Engineer: The target is a polymerase beta nucleotidyltransferase domain-containing protein from Spirochaetota.

Target sequence: MKPKPDALDIGLGPGILQKLNGVFVAYEGIEAVVLYGSRAKGTYHAGSDIDITIKGEGITDSLVGKIGEDLDDLLLPYTFDISSWARIDNAELRGHIERVGIVIYQKS

Starting binder sequence: SLKEELENKLAAFIKKVGRKALKKHTKEEKDKVFDEAEKILYESFTTMMITAGAYSEELLEELRQKLEKFREEAMKQ

Computed backbone of the complex, before any changes:
Amino acid sequence: MKPKPDALDIGLGPGILQKLNGVFVAYEGIEAVVLYGSRAKGTYHAGSDIDITIKGEGITDSLVGKIGEDLDDLLLPYTFDISSWARIDNAELRGHIERVGIVIYQKS
Amino acid sequence: SLKEELENKLAAFIKKVGRKALKKHTKEEKDKVFDEAEKILYESFTTMMITAGAYSEELLEELRQKLEKFREEAMKQ
Repeated sequence: MKPKPDALDIGLGPGILQKLNGVFVAYEGIEAVVLYGSRAKGTYHAGSDIDITIKGEGITDSLVGKIGEDLDDLLLPYTFDISSWARIDNAELRGHIERVGIVIYQKS
Repeated sequence: SLKEELENKLAAFIKKVGRKALKKHTKEEKDKVFDEAEKILYESFTTMMITAGAYSEELLEELRQKLEKFREEAMKQ
């Protein structure tokens, strides 16, 4: 996985990553959040989705849903695709994330 | 086109704003939601236009006016 990018490398304004991280820091179980997909590959366009997977302890479907609600409340005009890393069974998706994934949040 | 993509994104954005405002009980709380939404519109849609290499102040104002019209309708109750 790649280290955290500058906001310009993934097509998001500088304040957007700070807003996302403000959501993630509220959840003790989150160890890291990994961006993947077109923004991680550099093939995104203006309205591309924000594809993220969450690493950590107890990242259940219920917790993913709550995180999604908090992200939705930020009122960002992007669509989030949110998953738990531990619950991804698709080998092709896991391989993609391992190859191109960018850590955008890391628990201190 | 870029305009069509941004209008689609605005429609989805307006739905999010509407849902958040509906959860509020007072006009003051609803106004705060819409004030925040206008700031986010300027920041995020400017970023999208710049990313596309096609910043247009006129288009941005058109999108803002659509949000303002929605705000007026929503605040009537």

All structures and outcomes here are predicted from models of the interface, not measured.

What does the binder mutation Met48Ile do?

Analyst: Met48, on helix 2, rests against target Ala46, Pro77 and Tyr78. Predicted binding is about the same, so the starting sequence remains the working design. Isoleucine keeps Ala46 and Pro77 but loses Tyr78, a contact that seems dispensable here.

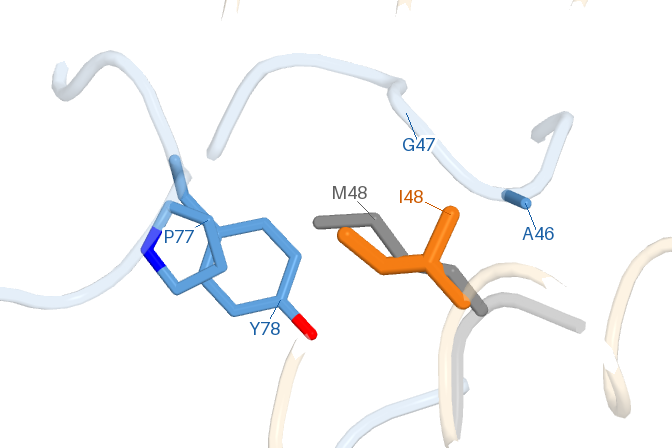
Met48Ile is shown near target Ala46, Pro77 and Tyr78, with the old side chain gray, the new one orange and target residues blue. Here and below, any dashes link polar atoms that lie close in one sampled model; the text goes by what most predictions agree on, which may be fewer bonds.

Engineer: What about Lys9Ile, on helix 1?

Analyst: Lys9 touches target Gly47 and hydrogen-bonds to its backbone. The calculation strongly favors this variant, which becomes the working design. Ile9 lies against target Ala46, Gly47 and Pro77, and binder Glu5 and Phe13 gain packing too. This small nonpolar patch probably suits a compact hydrocarbon better than a flexible, charged chain.

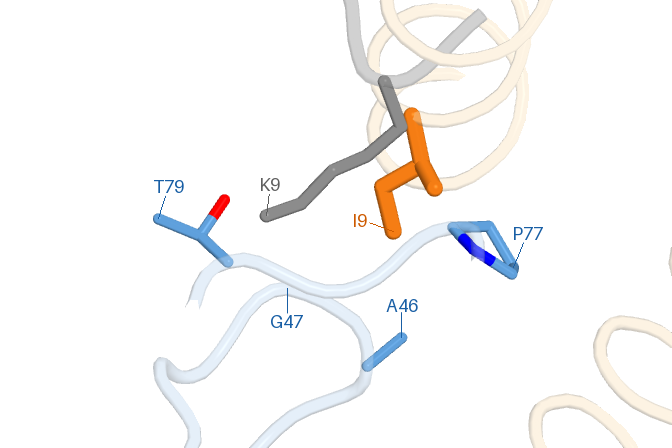
Lys9Ile is shown with target Ala46, Gly47, Pro77 and Thr79.

Engineer: And Glu5Ser together with Thr47Ile?

Analyst: Glu5, on helix 1, hydrogen-bonds to target His45 and the backbone of Ala46 and Gly47. Thr47, on helix 2, touches target Leu12 and Gly13. Predicted binding is much weaker. Ile47 adds target Leu8, but Ser5 has no stable contact. Losing the glutamate's hydrogen bonds is a plausible cause, though the two effects aren't separated.

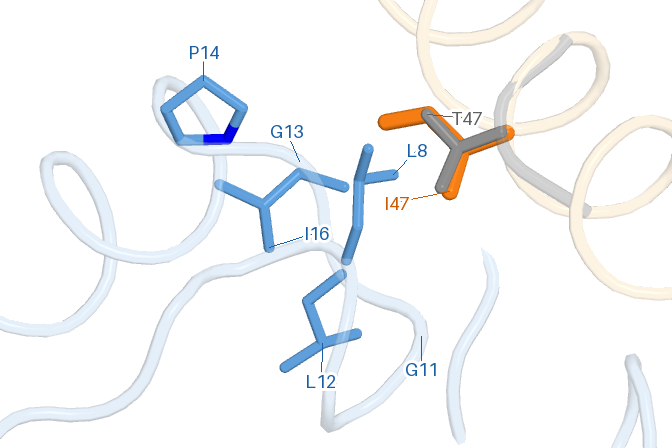
Thr47Ile is shown with target Leu8, Leu12 and Gly13.

Engineer: How does Glu43Leu fare?

Analyst: Glu43, on helix 2, hydrogen-bonds to the backbone of target Gly15. The calculation is essentially indifferent, so glutamate stays. Leucine only grazes target Pro14, suggesting that the lost bond contributes little.

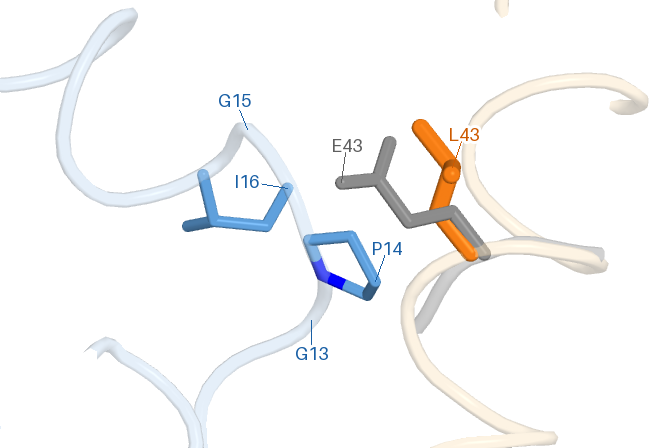
Glu43Leu appears beside target Pro14, Gly15 and Ile16.

Engineer: Suppose Phe13His accompanies Glu43Leu.

Analyst: Phe13, on helix 1, sits against target Leu75, Leu76 and Pro77, while Glu43 has its bond to target Gly15. The pair is expected to reduce affinity. His13 bonds to the backbone of target Leu75 but loses Leu76, and Leu43 meets target Gly15 and Ile16. Since Glu43Leu alone is neutral, the smaller, more polar ring is the likelier cause.

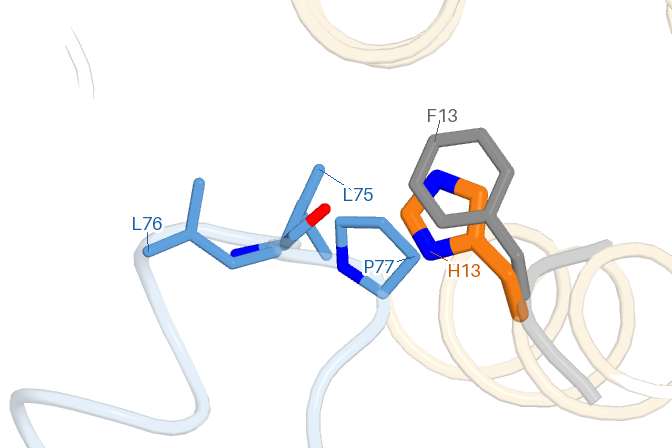
Phe13His is shown with target Leu75, Leu76 and Pro77.

Engineer: What happens with Ile40Tyr?

Analyst: Ile40, on helix 2, contacts target Leu75 and Leu76. This variant is disfavored by the calculation. Tyrosine keeps Leu76 but trades Leu75 for target Lys19, and binder Met48 loses target Pro77. The ring may be too bulky for this spot.

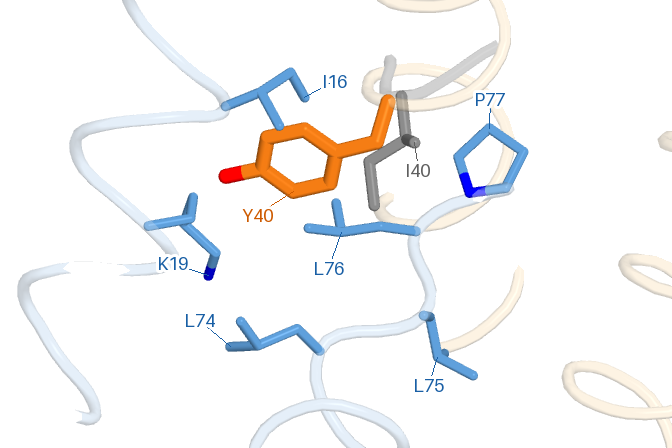
Ile40Tyr appears among target Lys19, Leu75 and Leu76.

Engineer: What about Phe13Tyr with Ser44Trp?

Analyst: Phe13 covers target Leu75 through Pro77, and Ser44, on helix 2, touches target Pro77 and Tyr78. Predicted binding is far weaker. Tyr13 preserves the ring's contacts and adds a bond to the Leu75 backbone, whereas Trp44 loses Tyr78. Binder Ile40 and Thr47 also lose contacts, so tryptophan may be wedging the helix away.

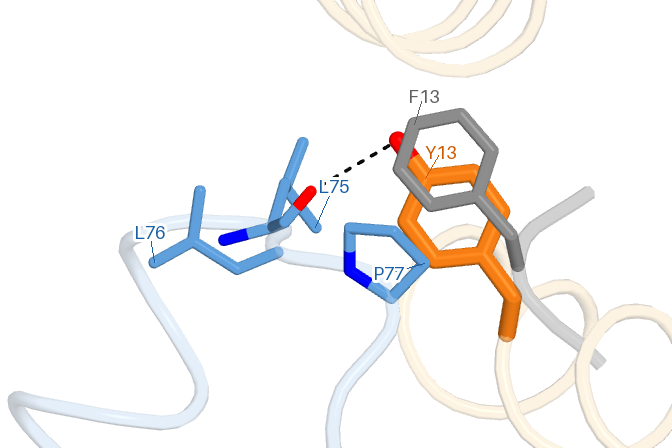
Phe13Tyr is shown with target Leu75, Leu76 and Pro77.

Engineer: And Phe45Tyr?

Analyst: Phe45, on helix 2, leans on target Pro77. The calculation strongly disfavors the mutation. Tyrosine still meets Pro77, and although binder Ser44 loses target Tyr78, the contacts don't explain so large an effect.

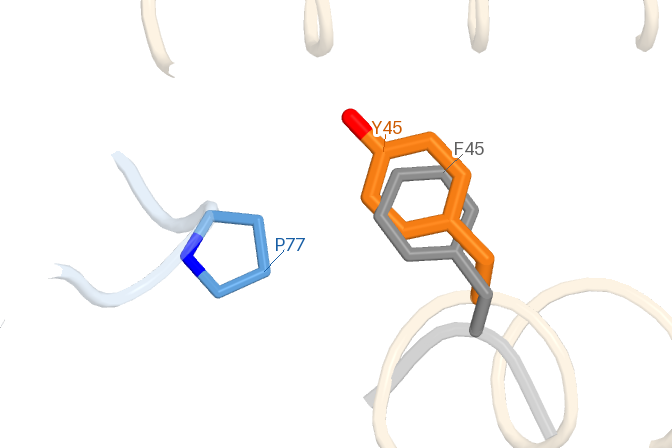
Phe45Tyr appears next to target Pro77.

Engineer: What does Ala37Lys do?

Analyst: Ala37, on helix 2, has no consistent contact with the target. Lysine is expected to reduce affinity greatly. The variant cannot be placed reliably on the target, so its contacts are unknown. A long, charged side chain may simply not fit there.

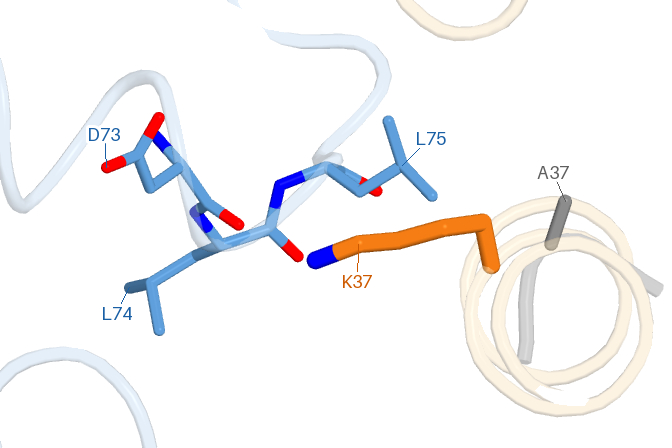
Ala37Lys is overlaid on the working design's pose, near target Asp73, Leu74 and Leu75.

Engineer: How does Ile9Leu compare?

Analyst: Ile9 fits against target Ala46, Gly47 and Pro77. With leucine, predicted binding is much weaker. It only brushes those residues, and binder Glu5 and Phe13 lose packing. Both isomers are hydrophobic, so shape probably matters: isoleucine branches closer to the backbone.

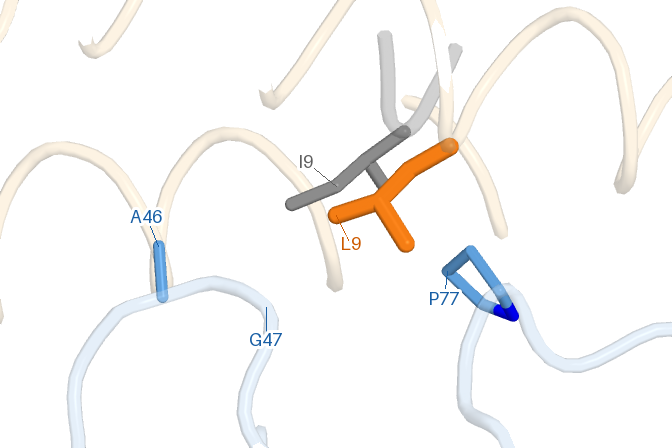
Ile9Leu is shown with target Ala46, Gly47 and Pro77.

Engineer: What about Phe13Tyr alone?

Analyst: Phe13 lies across target Leu75, Leu76 and Pro77. Expected affinity hardly changes, and phenylalanine stays. Tyrosine holds the same contacts and bonds to the Leu75 backbone, while binder Ile9 loses target Pro77. This points to Ser44Trp as the likely liability in the earlier pair.

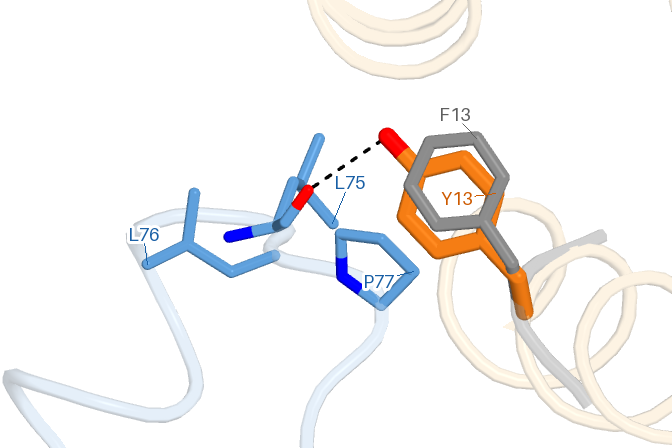
Phe13Tyr appears beside target Leu75, Leu76 and Pro77.

Engineer: And Leu6Tyr with Glu36Asp?

Analyst: Leu6, on helix 1, just reaches target Ala46, and Glu36, on helix 2, forms a salt bridge with target Lys19. The pair is heavily disfavored by the calculation. Tyr6 settles against Ala46 as binder Glu5 loses its packing there, and the shorter Asp36 loses the bridge. Either change could be responsible.

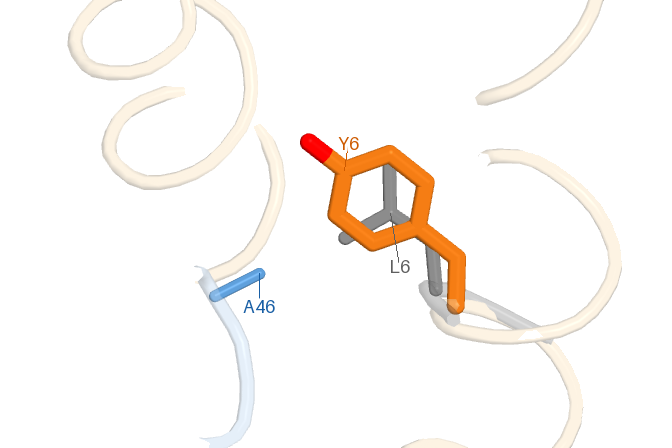
Leu6Tyr is shown with target Ala46.

Engineer: Suppose Phe13Tyr comes with Ser56Asp.

Analyst: Phe13 contacts target Leu75 through Pro77, while Ser56, in a binder loop, has no lasting target partner. Predicted binding stays level, and neither mutation is kept. Tyr13 again bonds to the Leu75 backbone. Asp56 also finds no partner, which may be why its charge matters little.

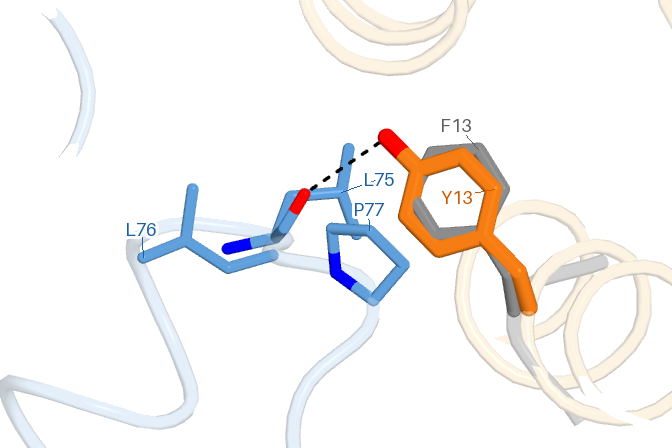
Phe13Tyr is drawn against target Leu75, Leu76 and Pro77.

Engineer: What happens with Thr51Pro?

Analyst: Thr51, on helix 2, skims target Leu8, Gly11 and Tyr44. The mutation is expected to reduce affinity sharply. Pro51 retains only a faint touch on Tyr44. Proline lacks the backbone amide hydrogen that a helix uses, so distortion is a likelier cause than those marginal contacts.

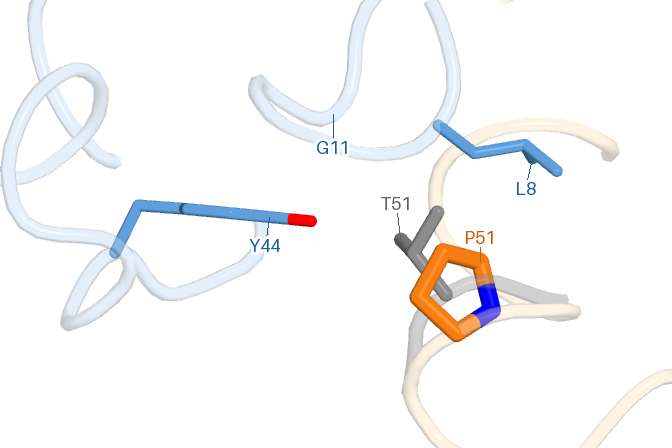
Thr51Pro is shown with target Leu8, Gly11 and Tyr44.

Engineer: And Glu5Ile?

Analyst: Glu5 hydrogen-bonds to target His45 and the backbone of Ala46 and Gly47. Predicted binding is far weaker. Isoleucine scarcely reaches Ala46 and Gly47, and its side chain cannot form hydrogen bonds, which supports the idea that this loop needs a polar partner here.

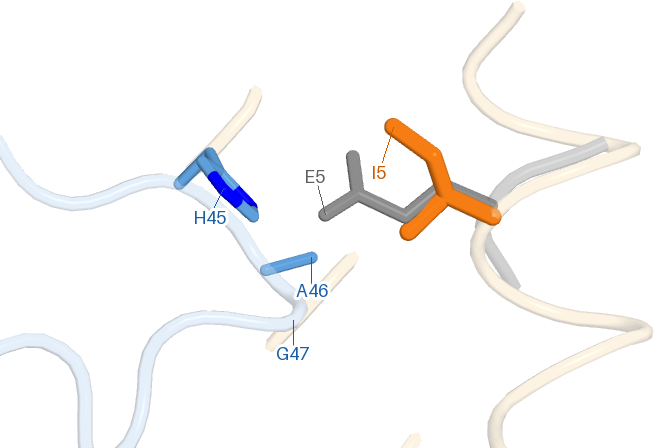
Glu5Ile appears beside target His45, Ala46 and Gly47.

Engineer: What about Ile40Asn with Ser44Thr?

Analyst: Ile40 touches target Leu75 and Leu76, and Ser44 touches target Pro77 and Tyr78. The calculation favors the pair, and both join Ile9 in the working design. Asn40 keeps Leu76 and hydrogen-bonds to target Lys19 and the backbone of Leu74 and Leu75. Thr44 retains serine's contacts. The new bonds may help, as may threonine's added methyl, but neither mutation is isolated.

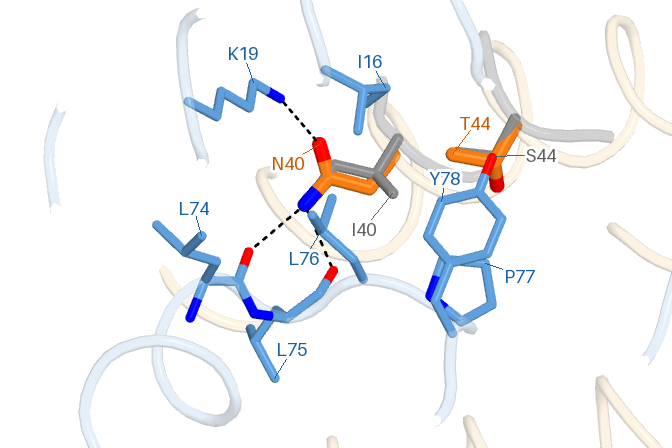
Ile40Asn and Ser44Thr are shown with target Ile16, Lys19 and Leu74 through Tyr78.

Engineer: How does Lys20His fare?

Analyst: Lys20, on helix 1, bonds to the backbone of target Asp73 and touches Leu75. Histidine is expected to enhance affinity and enters the working design. It hydrogen-bonds to target Asp72 and nestles against Asp72, Asp73 and Leu75, while binder Glu36 gains contacts with target Lys19 and Leu75. A compact polar ring seems to suit this partly acidic, partly nonpolar surface.

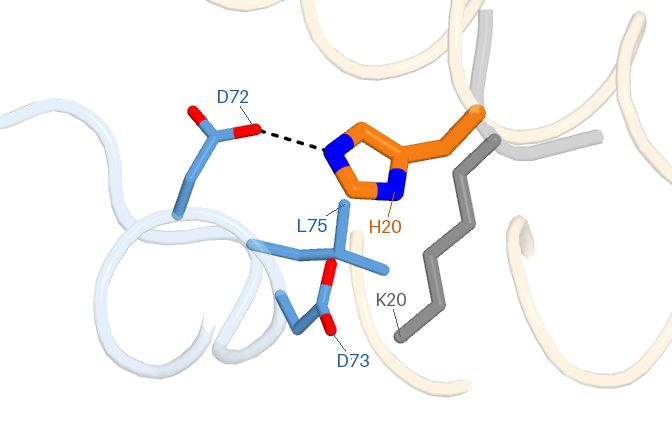
Lys20His is shown with target Asp72, Asp73 and Leu75.

Engineer: And Glu5Leu with Thr44Phe?

Analyst: Glu5 bonds to the target's His45 loop, and Thr44 now touches target Ile16, Pro77 and Tyr78. Predicted binding is weaker. Leu5 contacts target His45 and Ala46 without hydrogen bonds, and Phe44 loses Ile16. Lost polar bonds and excess bulk could both contribute.

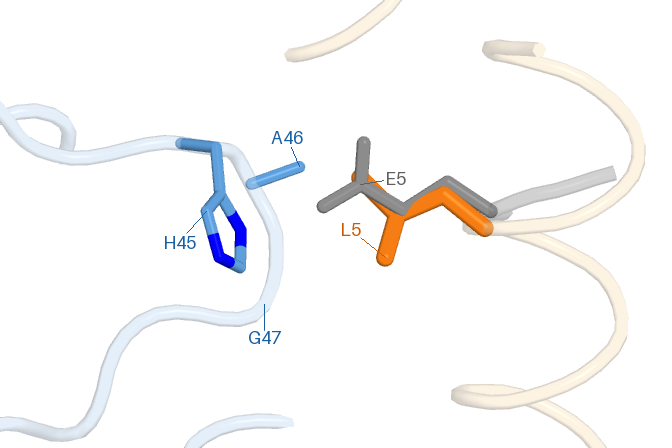
Glu5Leu appears beside target His45, Ala46 and Gly47.

Engineer: What does Phe13Met do?

Analyst: Phe13 still spans target Leu75, Leu76 and Pro77. Methionine is strongly disfavored by the calculation. It reaches the same residues, but binder Glu36, Thr44 and Phe45 lose target Lys19, Ile16 and Pro77, respectively. A flexible chain may support the surrounding interface less well than a broad, rigid ring.

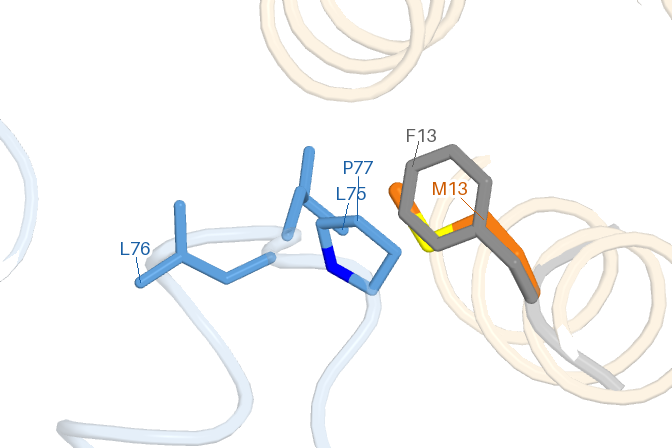
Phe13Met is shown with target Leu75, Leu76 and Pro77.

Engineer: Which design comes out best overall?

Analyst: The one carrying Lys9Ile, Lys20His, Ile40Asn and Ser44Thr. Its predicted binding is much stronger than the starting binder's, and its interface is modeled with confidence.

Final sequence: SLKEELENILAAFIKKVGRHALKKHTKEEKDKVFDEAEKNLYETFTTMMITAGAYSEELLEELRQKLEKFREEAMKQ

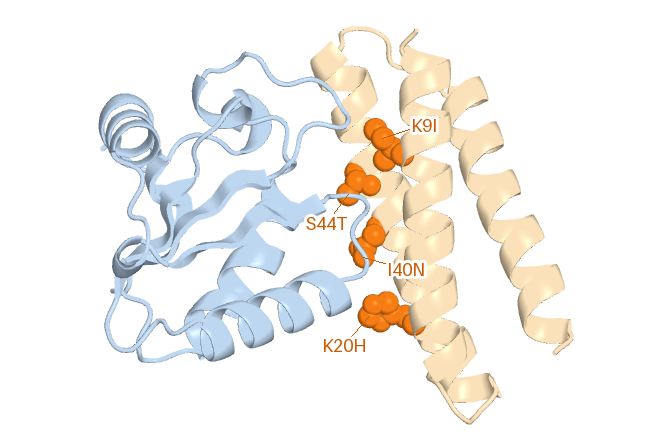
The whole complex shows the target in pale blue and the binder in pale orange, with side chains that differ from the start as orange spheres.

Engineer: So what does this target want from a binder?

Analyst: The predictions favor closely fitted packing around target Leu75 through Tyr78 and the His45 loop, bordered by hydrogen bonds. On binder helix 1, that means glutamate at 5 for the loop's polar groups, isoleucine at 9, phenylalanine or tyrosine at 13, and histidine at 20. Binder Lys16 also forms a salt bridge with target Asp72, though no variant tests it.

On helix 2, they favor asparagine at 40 paired with threonine at 44, phenylalanine at 45 against target Pro77, and possibly glutamate at 36 to reach target Lys19. Binder positions 43, 48 and 56 tolerate the substitutions tried.

They disfavor nonpolar residues at 5, lysine or leucine at 9, methionine and probably histidine at 13, lysine at 37, tyrosine at 40 or 45, proline at 51, and probably large rings at 44.